The target is a PqqD family protein from unclassified Bacteroidota, possibly a single domain of it.

Target sequence: MDKKYVRKKELLSSRMDNEIVMMHPESGKYFALNPVASRIWDLLETPHNLNELIEKLLKEFDVSEETCCKEVSAFLKEMSEKKLVVISEQG

Starting antibody Fv, numbered sequentially along each chain: VH: QVQLQQSGAELVKPGASVKLSCTPSGFTITTSYMQWVKQRPEQGLEWIGRIFPGNGSTKYDPKFQGKATITADTSSNTAYLQLSSLTSEDTAVYYCASLYYFTILAEILEYWGQGTTVTVSS VL: DIEMTQSPSSLGVSVGEKVTMSCKSSQNIPNFFGVVYPLAWYQQKPGQSPKLLIYWLFFHESGVPDRFTGTGSGTDFTLTISSVKAEDLAVYYCQQYSGGLYTFGAGTKLELK

Modelled complex:
């Protein structure tokens, strides 16, 4: 719970409806984020731990805490593996 | 295995309403778009509308505003299509479909139900 | 509202033939970076639900063979099958989904000659 996540800066992005489309600068590949993922991405402009993300998302989306935790954890894992989100060790 | 199970065939009278259901297995609908598509006999596909159950957002093709109401119940993991004031032109197969993705770098997954036949006859 | 017009309405082909089919929008479709268009292609075989083949103009859904290619820009879009197989005989629908509103074309039926 102390681990904080933050998005990489300087990604070329554009928004259509409630979704974000981005271009990965190193690969040149395009990707889209659904409305939940787009909201997590917006929040990660500043460092957040898992609990902070879940708390905010539960206020905005009609999901159970169990489902929210599962989906947020999966998002953070995928985005970290793709080097689009990094772990902040700010103490 | 992901499957979208749709409710059974409906035989209804003109002027009535009908409510169709679509229940996926293998995923939660809250992070998917759930959409409905109409196909009249021997005709093409007509998009009706969609819902994002996670925030309740809906959008409809203008031709179906006032005809169709799309809802979802996240506790039962089910999306619904209600059709009102039925006429013979509403006789069709109605498909539900889900579109699930987090990012385009991840696999996009789109699944379709088997379709529900609605027959409007006097 | 954007309308999608497909041509031809039907097309007779032989196995192994290269096939192209057209999808035109009534107005320019919003796009990202001039290249990523919210345009999809669907395949529907008789008695079956539609199947997504191509999304965002040129990306393949999982399991879609490389012989299917989507191209286009502006208002003019094309699905190409480089070498038709018997299993490709179906109706093909294009669809735009800009702004979260989806619009299908009327379809192109691909059938054996």
């Amino acid at each position: 719970m102390d681990k904080k996540y933050v998005r990489k800066k300087e990604l070329l992005s554009s928004r259509m409806d409630n979704e974000i489309v981005m271009m990965h600068p190193e690969s040149g590949k395009y990707f889209a984020l659904n409305p939940v993922a787009s909201r997590i991405w917006d929040l990660l402009e500043t460092p957040h731990n898992l609990n902070e993300l879940i708390e905010k998302l539960l206020k905005e989306f009609d999901v159970s805490e169990e489902t929210c935790c599962k989906e947020v954890s999966a998002f953070l894992k995928e985005m970290s593996e793709k080097k689009l989100v990094v772990i902040s060790e700010q103490g | 295995q992901v499957q979208l199970q749709q409710s059974g065939a409906e035989l209804v009278k003109p002027g009535a309403s009908v409510k169709l259901s679509c229940t996926p297995s293998g995923f939660t609908i809250t992070t998917s778009y759930m959409q409905w598509v109409k196909q009249r006999p021997e005709q093409g596909l007509e998009w009706i509308g969609r819902i994002f159950p996670g925030n309740g957002s809906t959008k409809y093709d203008p031709k179906f505003q006032g005809k169709a109401t799309i809802t979802a119940d996240t506790s039962s993991n089910t999306a619904y299509l209600q059709l009102s004031s039925l006429t013979s032109e509403d006789t069709a197969v109605y498909y539900c479909a889900s579109l699930y993705y987090f990012t385009i770098l991840a696999e996009i997954l789109e699944y379709w139900g088997q379709g529900t036949t609605v027959t409007v006859s006097s | 509202d954007i309308e999608m017009t497909q041509s031809p309405s039907s097309l007779g082909v032989s196995v192994g033939e290269k096939v192209t089919m057209s999808c035109k929008s009534s107005q320019n479709i919003p796009n990202f970076f001039g290249v990523v268009y919210p345009l999809a292609w669907y395949q529907q075989k008789p008695g079956q639900s539609p199947k997504l083949l191509i999304y965002w103009l040129f990306f393949h859904e999982s399991g879609v063979p490389d012989r299917f290619t989507g191209t286009g820009s502006g208002t003019d879009f094309t699905l190409t099958i480089s070498s038709v197989k018997a299993e490709d005989l179906a109706v093909y629908y294009c669809q735009q989904y800009s702004g979260g509103l989806y619009t299908f074309g009327a379809g192109t039926k691909l059938e054996l000659k």

Every structure and binding outcome here is computed, and none has been measured.

## Candidate 1: light 99

What does light Gly99Asn do in CDR-L3?

Prediction: The swap is harmless. Asparagine, like glycine, only grazes the target's Met16 and Asp17. The starting design remains the running best.

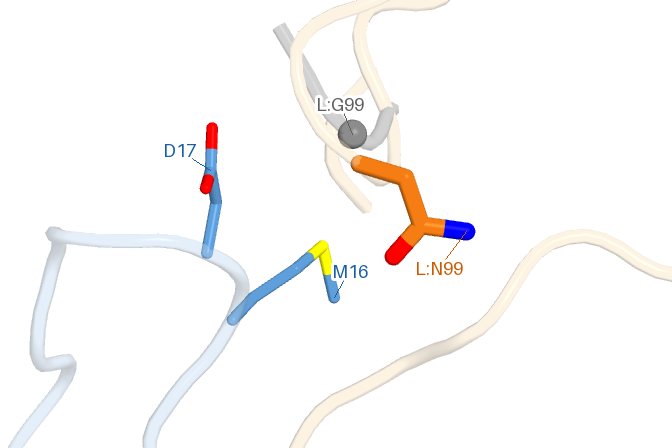
Light Gly99Asn beside the target's Met16 and Asp17, with the old side chain gray, the new one orange and target residues blue. Dashes in these pictures mark polar contacts in a single prediction; the text goes by what most predictions agree on, which may be fewer bonds.

## Candidate 2: light 98

What about light Ser98Tyr, next door?

Prediction: It is tolerated, with no gain. The ring rests against the target's Met16, which serine hardly reached, but the swap is not kept.

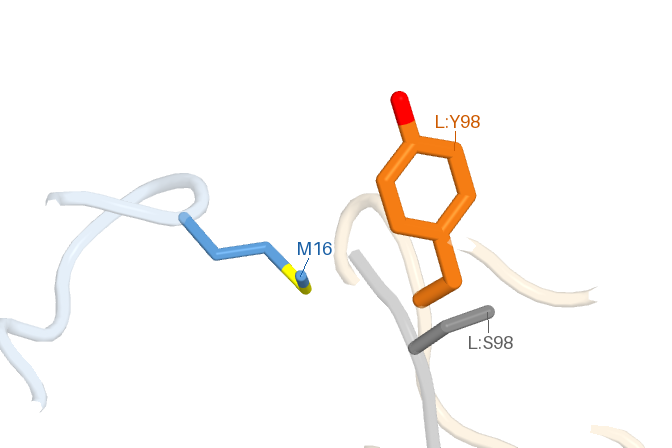
Light Ser98Tyr with the target's Met16.

## Candidate 3: heavy 106, light 36

How does heavy Ala106Ser/light Val36Leu fare?

Prediction: It ranks better and becomes the running best. In CDR-H3, serine gives up alanine's faint contact with the target's Lys82. In CDR-L1, leucine meets the target's Tyr30 as valine did, while light Trp56 picks up the target's Met16. Neither swap can be credited alone.

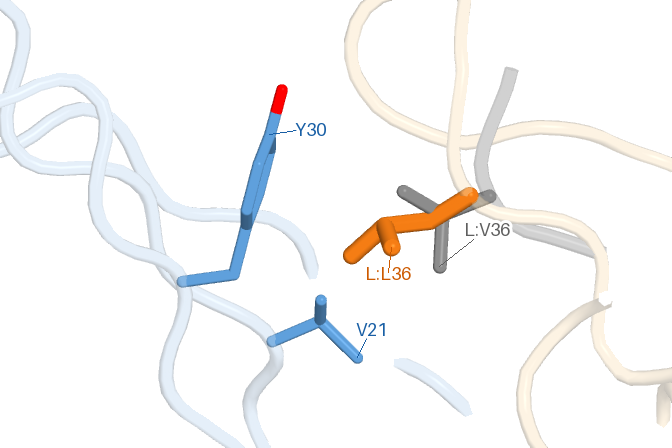
Light Val36Leu with the target's Val21 and Tyr30.

## Candidate 4: heavy 102

What happens with heavy Phe102Trp in CDR-H3?

Prediction: The ranking holds about level. The larger ring keeps the target's Phe75 and adds Ala37 and Ala74, but the wider contact brings no advantage. Phenylalanine stays.

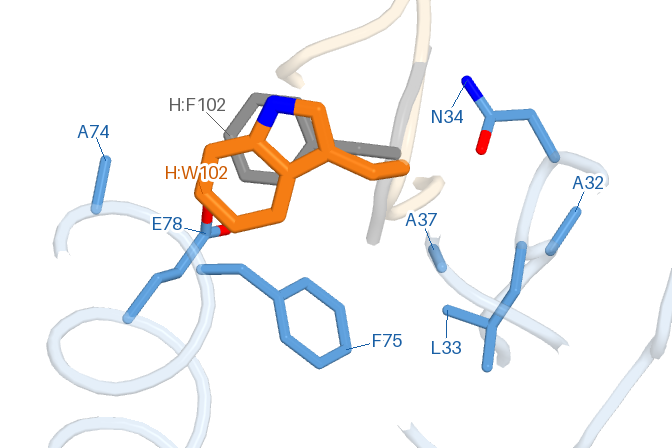
Heavy Phe102Trp near the target's Ala37, Ala74 and Phe75.

## Candidate 5: heavy 55

How does CDR-H2 take heavy Asn55Ser?

Prediction: The swap is harmless, though not kept. Asparagine leans on the target's Phe61 and serine finds no lasting partner, so that contact appears dispensable.

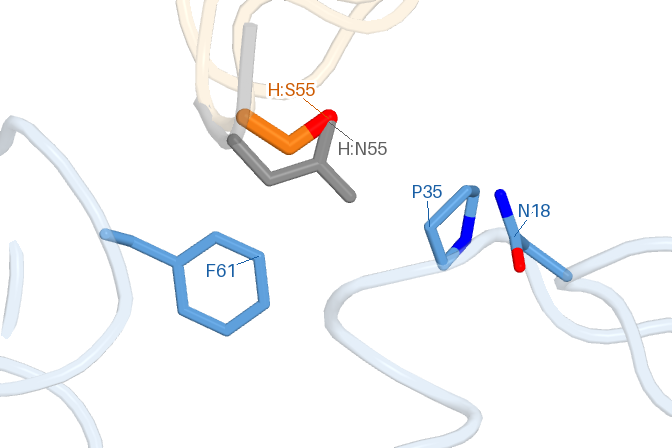
Heavy Asn55Ser near the target's Asn18, Pro35 and Phe61.

## Candidate 6: heavy 28 and 103

Where does heavy Thr28His/Thr103Leu land?

Prediction: The pair is tolerated, leaving the running best unchanged. In CDR-H1, histidine loses a glancing contact with the target's Thr67. In CDR-H3, leucine cannot make threonine's hydrogen bond to the target's Glu78 and leaves Phe75, but reaches Phe31 and Lys82. Gains and losses may cancel.

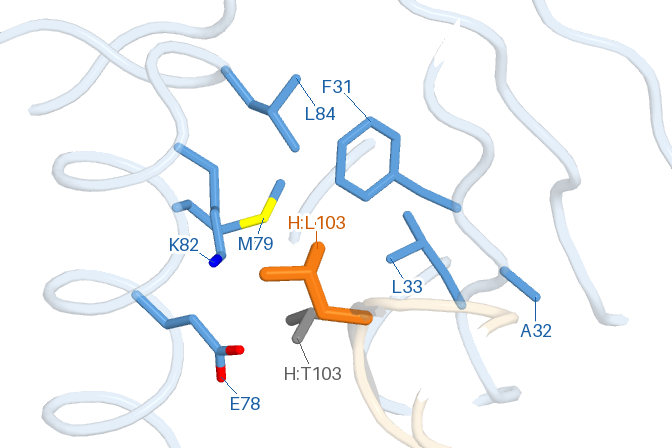
Heavy Thr103Leu among the target's Phe31, Glu78, Met79 and Lys82.

## Candidate 7: position 33 of both chains

What comes of heavy Tyr33Phe/light Phe33Met?

Prediction: The pair is harmful and is dropped. Without its hydroxyl, the CDR-H1 ring loses its hydrogen bond to the target's Glu19. In CDR-L1, phenylalanine covers the target's Leu12, Ser13, Val21, Met22, Met23 and Tyr30, while methionine holds only Leu12 and Met23. Either loss could be responsible.

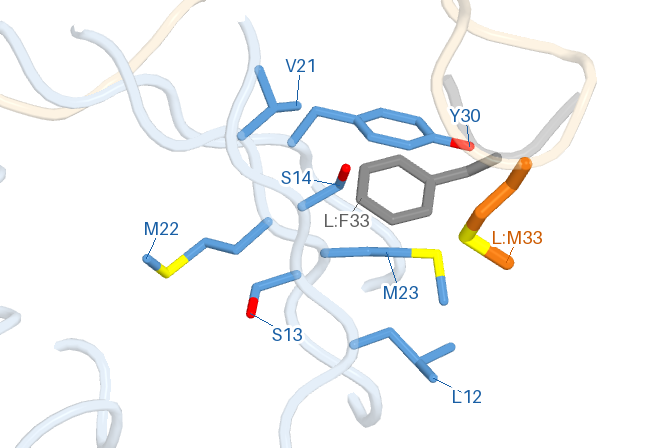
Light Phe33Met against the target's Leu12, Val21, Met23 and Tyr30.

## Candidate 8: heavy 52, light 97

How does heavy Phe52Ile/light Tyr97Phe compare?

Prediction: It ranks worse and is set aside. In CDR-H2, isoleucine keeps the target's Pro35 but trades Val36 for Asn18, and heavy-chain hydrogen bonds to the target's Glu19 and Glu78 disappear. Closer contact between light Phe97 and the target's Met16 evidently does not compensate.

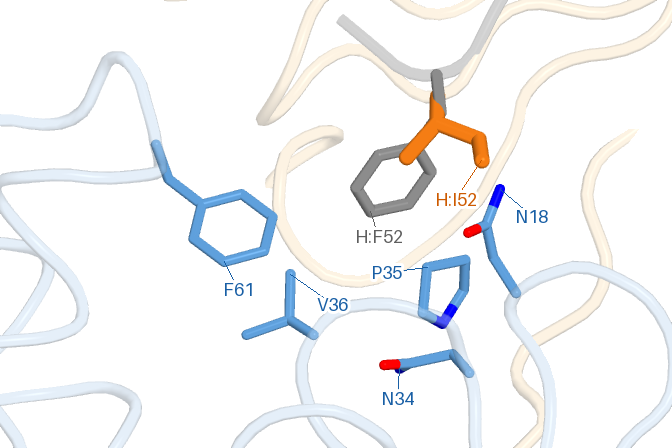
Heavy Phe52Ile near the target's Asn18, Pro35 and Val36.

## Candidate 9: light 36

What does light Leu36Ile change?

Prediction: The swap is damaging, so leucine stays. Both isomers sit against the target's Tyr30, and the contacts do not explain the difference.

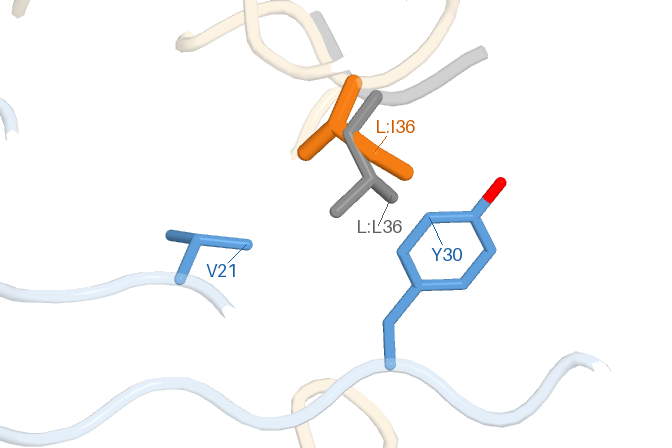
Light Leu36Ile with the target's Val21 and Tyr30.

## Candidate 10: heavy 103 and 105

What follows from heavy Thr103Met/Leu105Pro in CDR-H3?

Prediction: The pair is advantageous and gives a new running best. Methionine gives up threonine's hydrogen bonds to the target's Ala32 and Glu78, but stretches across Phe31, Leu33, Glu78, Met79 and Lys82. Proline keeps only the target's Phe31, where leucine also met Tyr30 and Ala32. Heavy Phe102 gains a backbone hydrogen bond to the target's Asn34. A flexible hydrophobic side chain and a stiffer loop may both contribute.

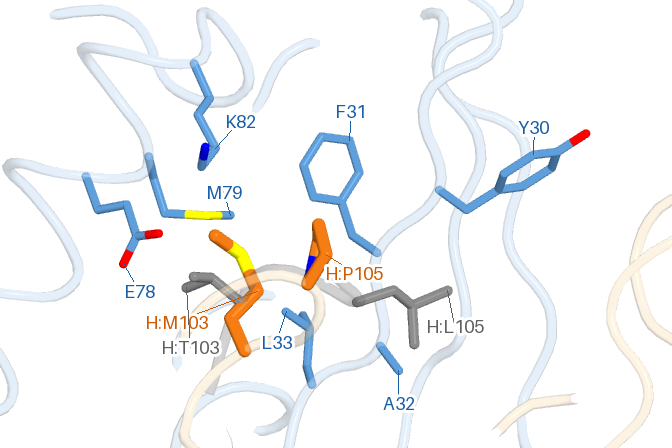
Heavy Thr103Met/Leu105Pro around the target's Phe31, Leu33, Glu78, Met79 and Lys82.

## Candidate 11: heavy 52, light 99

How does heavy Phe52Ile/light Gly99Tyr turn out?

Prediction: It ranks far worse and is dropped. Phenylalanine spans the target's Pro35, Val36 and Phe61, while isoleucine reaches only Pro35. Light Tyr99 merely brushes the target's Met16 and Asp17, as glycine did. The missing ring is the likelier cause, though the pairing leaves that open.

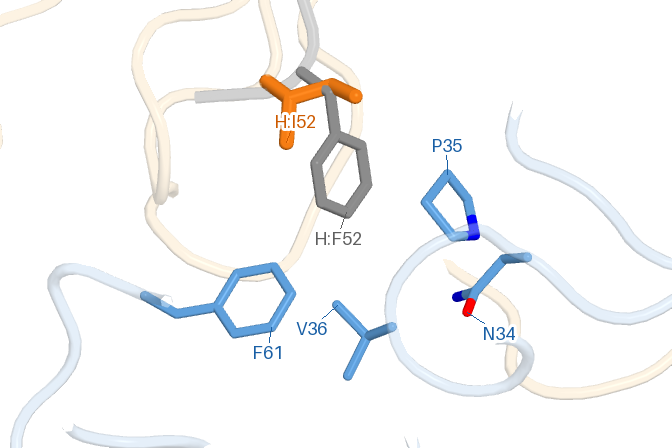
Heavy Phe52Ile by the target's Pro35, Val36 and Phe61.

## Candidate 12: heavy 52, light 33

And heavy Phe52Leu/light Phe33Asn?

Prediction: The pair is harmful, and both phenylalanines stay. Leucine scarcely reaches the target's Pro35 and Phe61. Asparagine hydrogen-bonds to the target's Tyr30 but abandons the rest of that largely hydrophobic patch. Heavy Tyr33 also loses the target's Glu19.

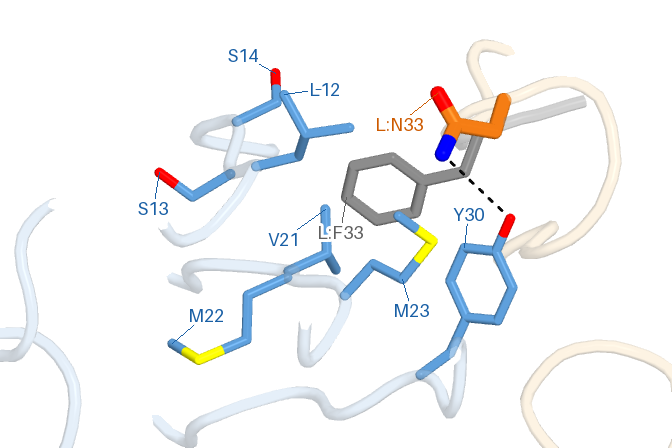
Light Phe33Asn with the target's Leu12, Val21, Met23 and Tyr30.

## Candidate 13: heavy 50, light 35

What is the effect of heavy Arg50Asn/light Val35Phe?

Prediction: This candidate ranks worse and is not kept. In CDR-H2, neutral asparagine cannot replace arginine's salt bridge to the target's Asp17. In CDR-L1, phenylalanine meets the target's Met23 instead of valine's partner, Tyr30. Either change could carry the cost.

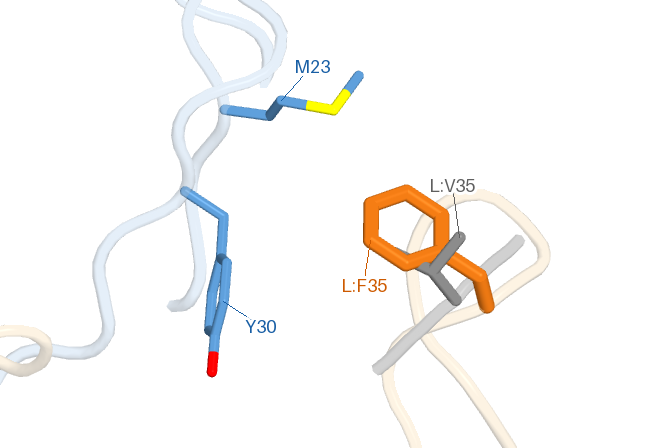
Light Val35Phe near the target's Met23 and Tyr30.

## Candidate 14: heavy 102

How does CDR-H3 respond to heavy Phe102Leu?

Prediction: The swap is helpful and joins the running best. Leucine keeps the backbone hydrogen bond to the target's Asn34 and the contact with Glu71, while shedding Val36, Ala37, Ile40 and Phe75. Fewer contacts do not explain a gain, though a smaller side chain may fit more easily.

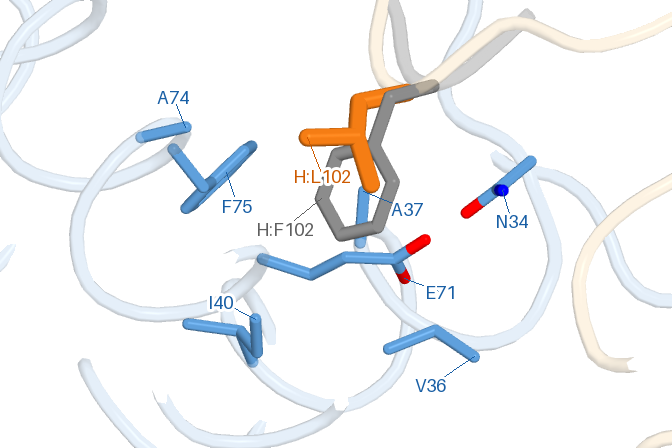
Heavy Phe102Leu among the target's Asn34, Ala37, Glu71 and Phe75.

## Candidate 15: heavy 52

What does heavy Phe52Trp bring?

Prediction: It is severely damaging, so phenylalanine stays. Tryptophan keeps the target's Pro35 and Val36 but exchanges Phe61 for Asn34, and heavy Thr31 and Leu102 both lose the target's Glu71. This lone swap suggests that the ring's size and shape matter.

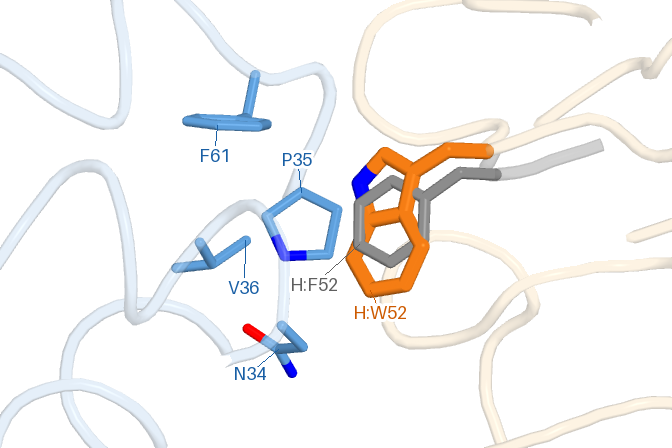
Heavy Phe52Trp with the target's Asn34, Pro35, Val36 and Phe61.

## Candidate 16: heavy 30 and 33

Where does heavy Thr30Val/Tyr33Asp rank?

Prediction: It ranks far worse and is discarded. Valine settles against the target's Val63, but aspartate loses tyrosine's hold on the target's Glu19 and Pro35. A negative charge near that glutamate is plausibly unfavorable.

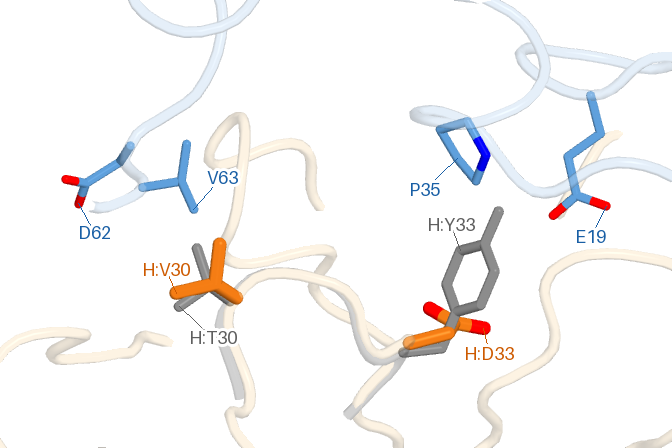
Heavy Thr30Val/Tyr33Asp near the target's Glu19, Pro35, Asp62 and Val63.

## Candidate 17: heavy 30

What about heavy Thr30Ser in CDR-H1?

Prediction: The swap is advantageous and is carried forward. Threonine only skims the target's Asp62 and Val63, whereas serine hydrogen-bonds to the Asp62 backbone and nestles against Val63. Losing the methyl group may let the hydroxyl find a better angle.

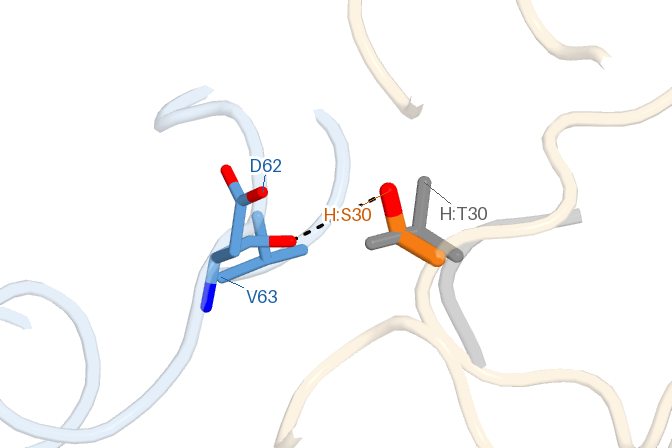
Heavy Thr30Ser beside the target's Asp62 and Val63.

## Candidate 18: heavy 28 and 54

How does heavy Thr28Val/Gly54Lys perform?

Prediction: The pair is very harmful and is dropped. The complex cannot be modelled reliably, so its contacts are unknown. Heavy Thr28 had only grazed the target's Thr67, while heavy Gly54 in CDR-H2 made a backbone hydrogen bond with the target's Asp62. That close approach may leave no room for lysine.

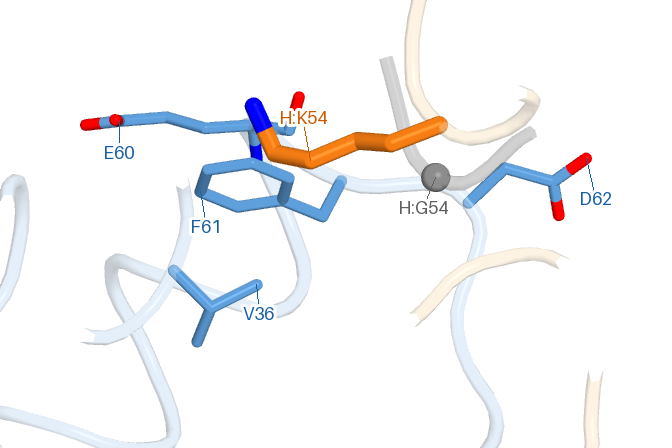
Heavy Gly54Lys, laid onto the earlier design's pose, near the target's Val36, Glu60, Phe61 and Asp62.

## What the target wants

Candidate 17 is the overall best, ranking far better than the start with a confidently predicted interface. It carries heavy Thr30Ser/Phe102Leu/Thr103Met/Leu105Pro/Ala106Ser and light Val36Leu.

Its sequence: VH: QVQLQQSGAELVKPGASVKLSCTPSGFTISTSYMQWVKQRPEQGLEWIGRIFPGNGSTKYDPKFQGKATITADTSSNTAYLQLSSLTSEDTAVYYCASLYYLMIPSEILEYWGQGTTVTVSS VL: DIEMTQSPSSLGVSVGEKVTMSCKSSQNIPNFFGVLYPLAWYQQKPGQSPKLLIYWLFFHESGVPDRFTGTGSGTDFTLTISSVKAEDLAVYYCQQYSGGLYTFGAGTKLELK

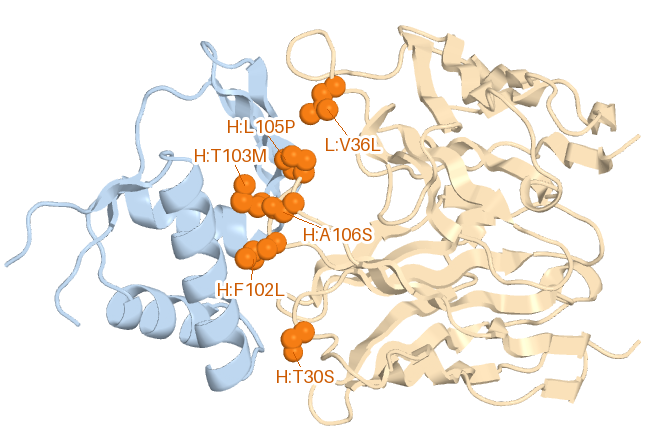
The final complex, with the target pale blue, the binder pale orange and side chains that differ from the start as orange spheres.

The predictions favor phenylalanine at heavy 52, over the target's Pro35, Val36 and Phe61, and at light 33, over the target's Leu12, Val21, Met23 and Tyr30. Every candidate replacing either ranks worse, although only heavy Phe52Trp was tried alone. Beside the target's Tyr30, light 36 prefers leucine to isoleucine.

In CDR-H3, they favor leucine at heavy 102, which in the final model touches the target's Ala37, Glu71, Ala74 and Phe75. Methionine at heavy 103 and proline at heavy 105, tested as a pair, suit the surface around the target's Phe31.

The target's acidic residues anchor the polar contacts. The favored design offers heavy Tyr33 and Tyr101 to Glu19, heavy Arg50 and Lys59 to Asp17, and heavy Ser30 and Gly54 to the backbone of Asp62.

Extra bulk at light 98 or asparagine at light 99 brings no predicted gain. Though the evidence comes from paired swaps, the predictions argue against removing the hydroxyl at heavy 33, the charge at heavy 50 or the glycine at heavy 54.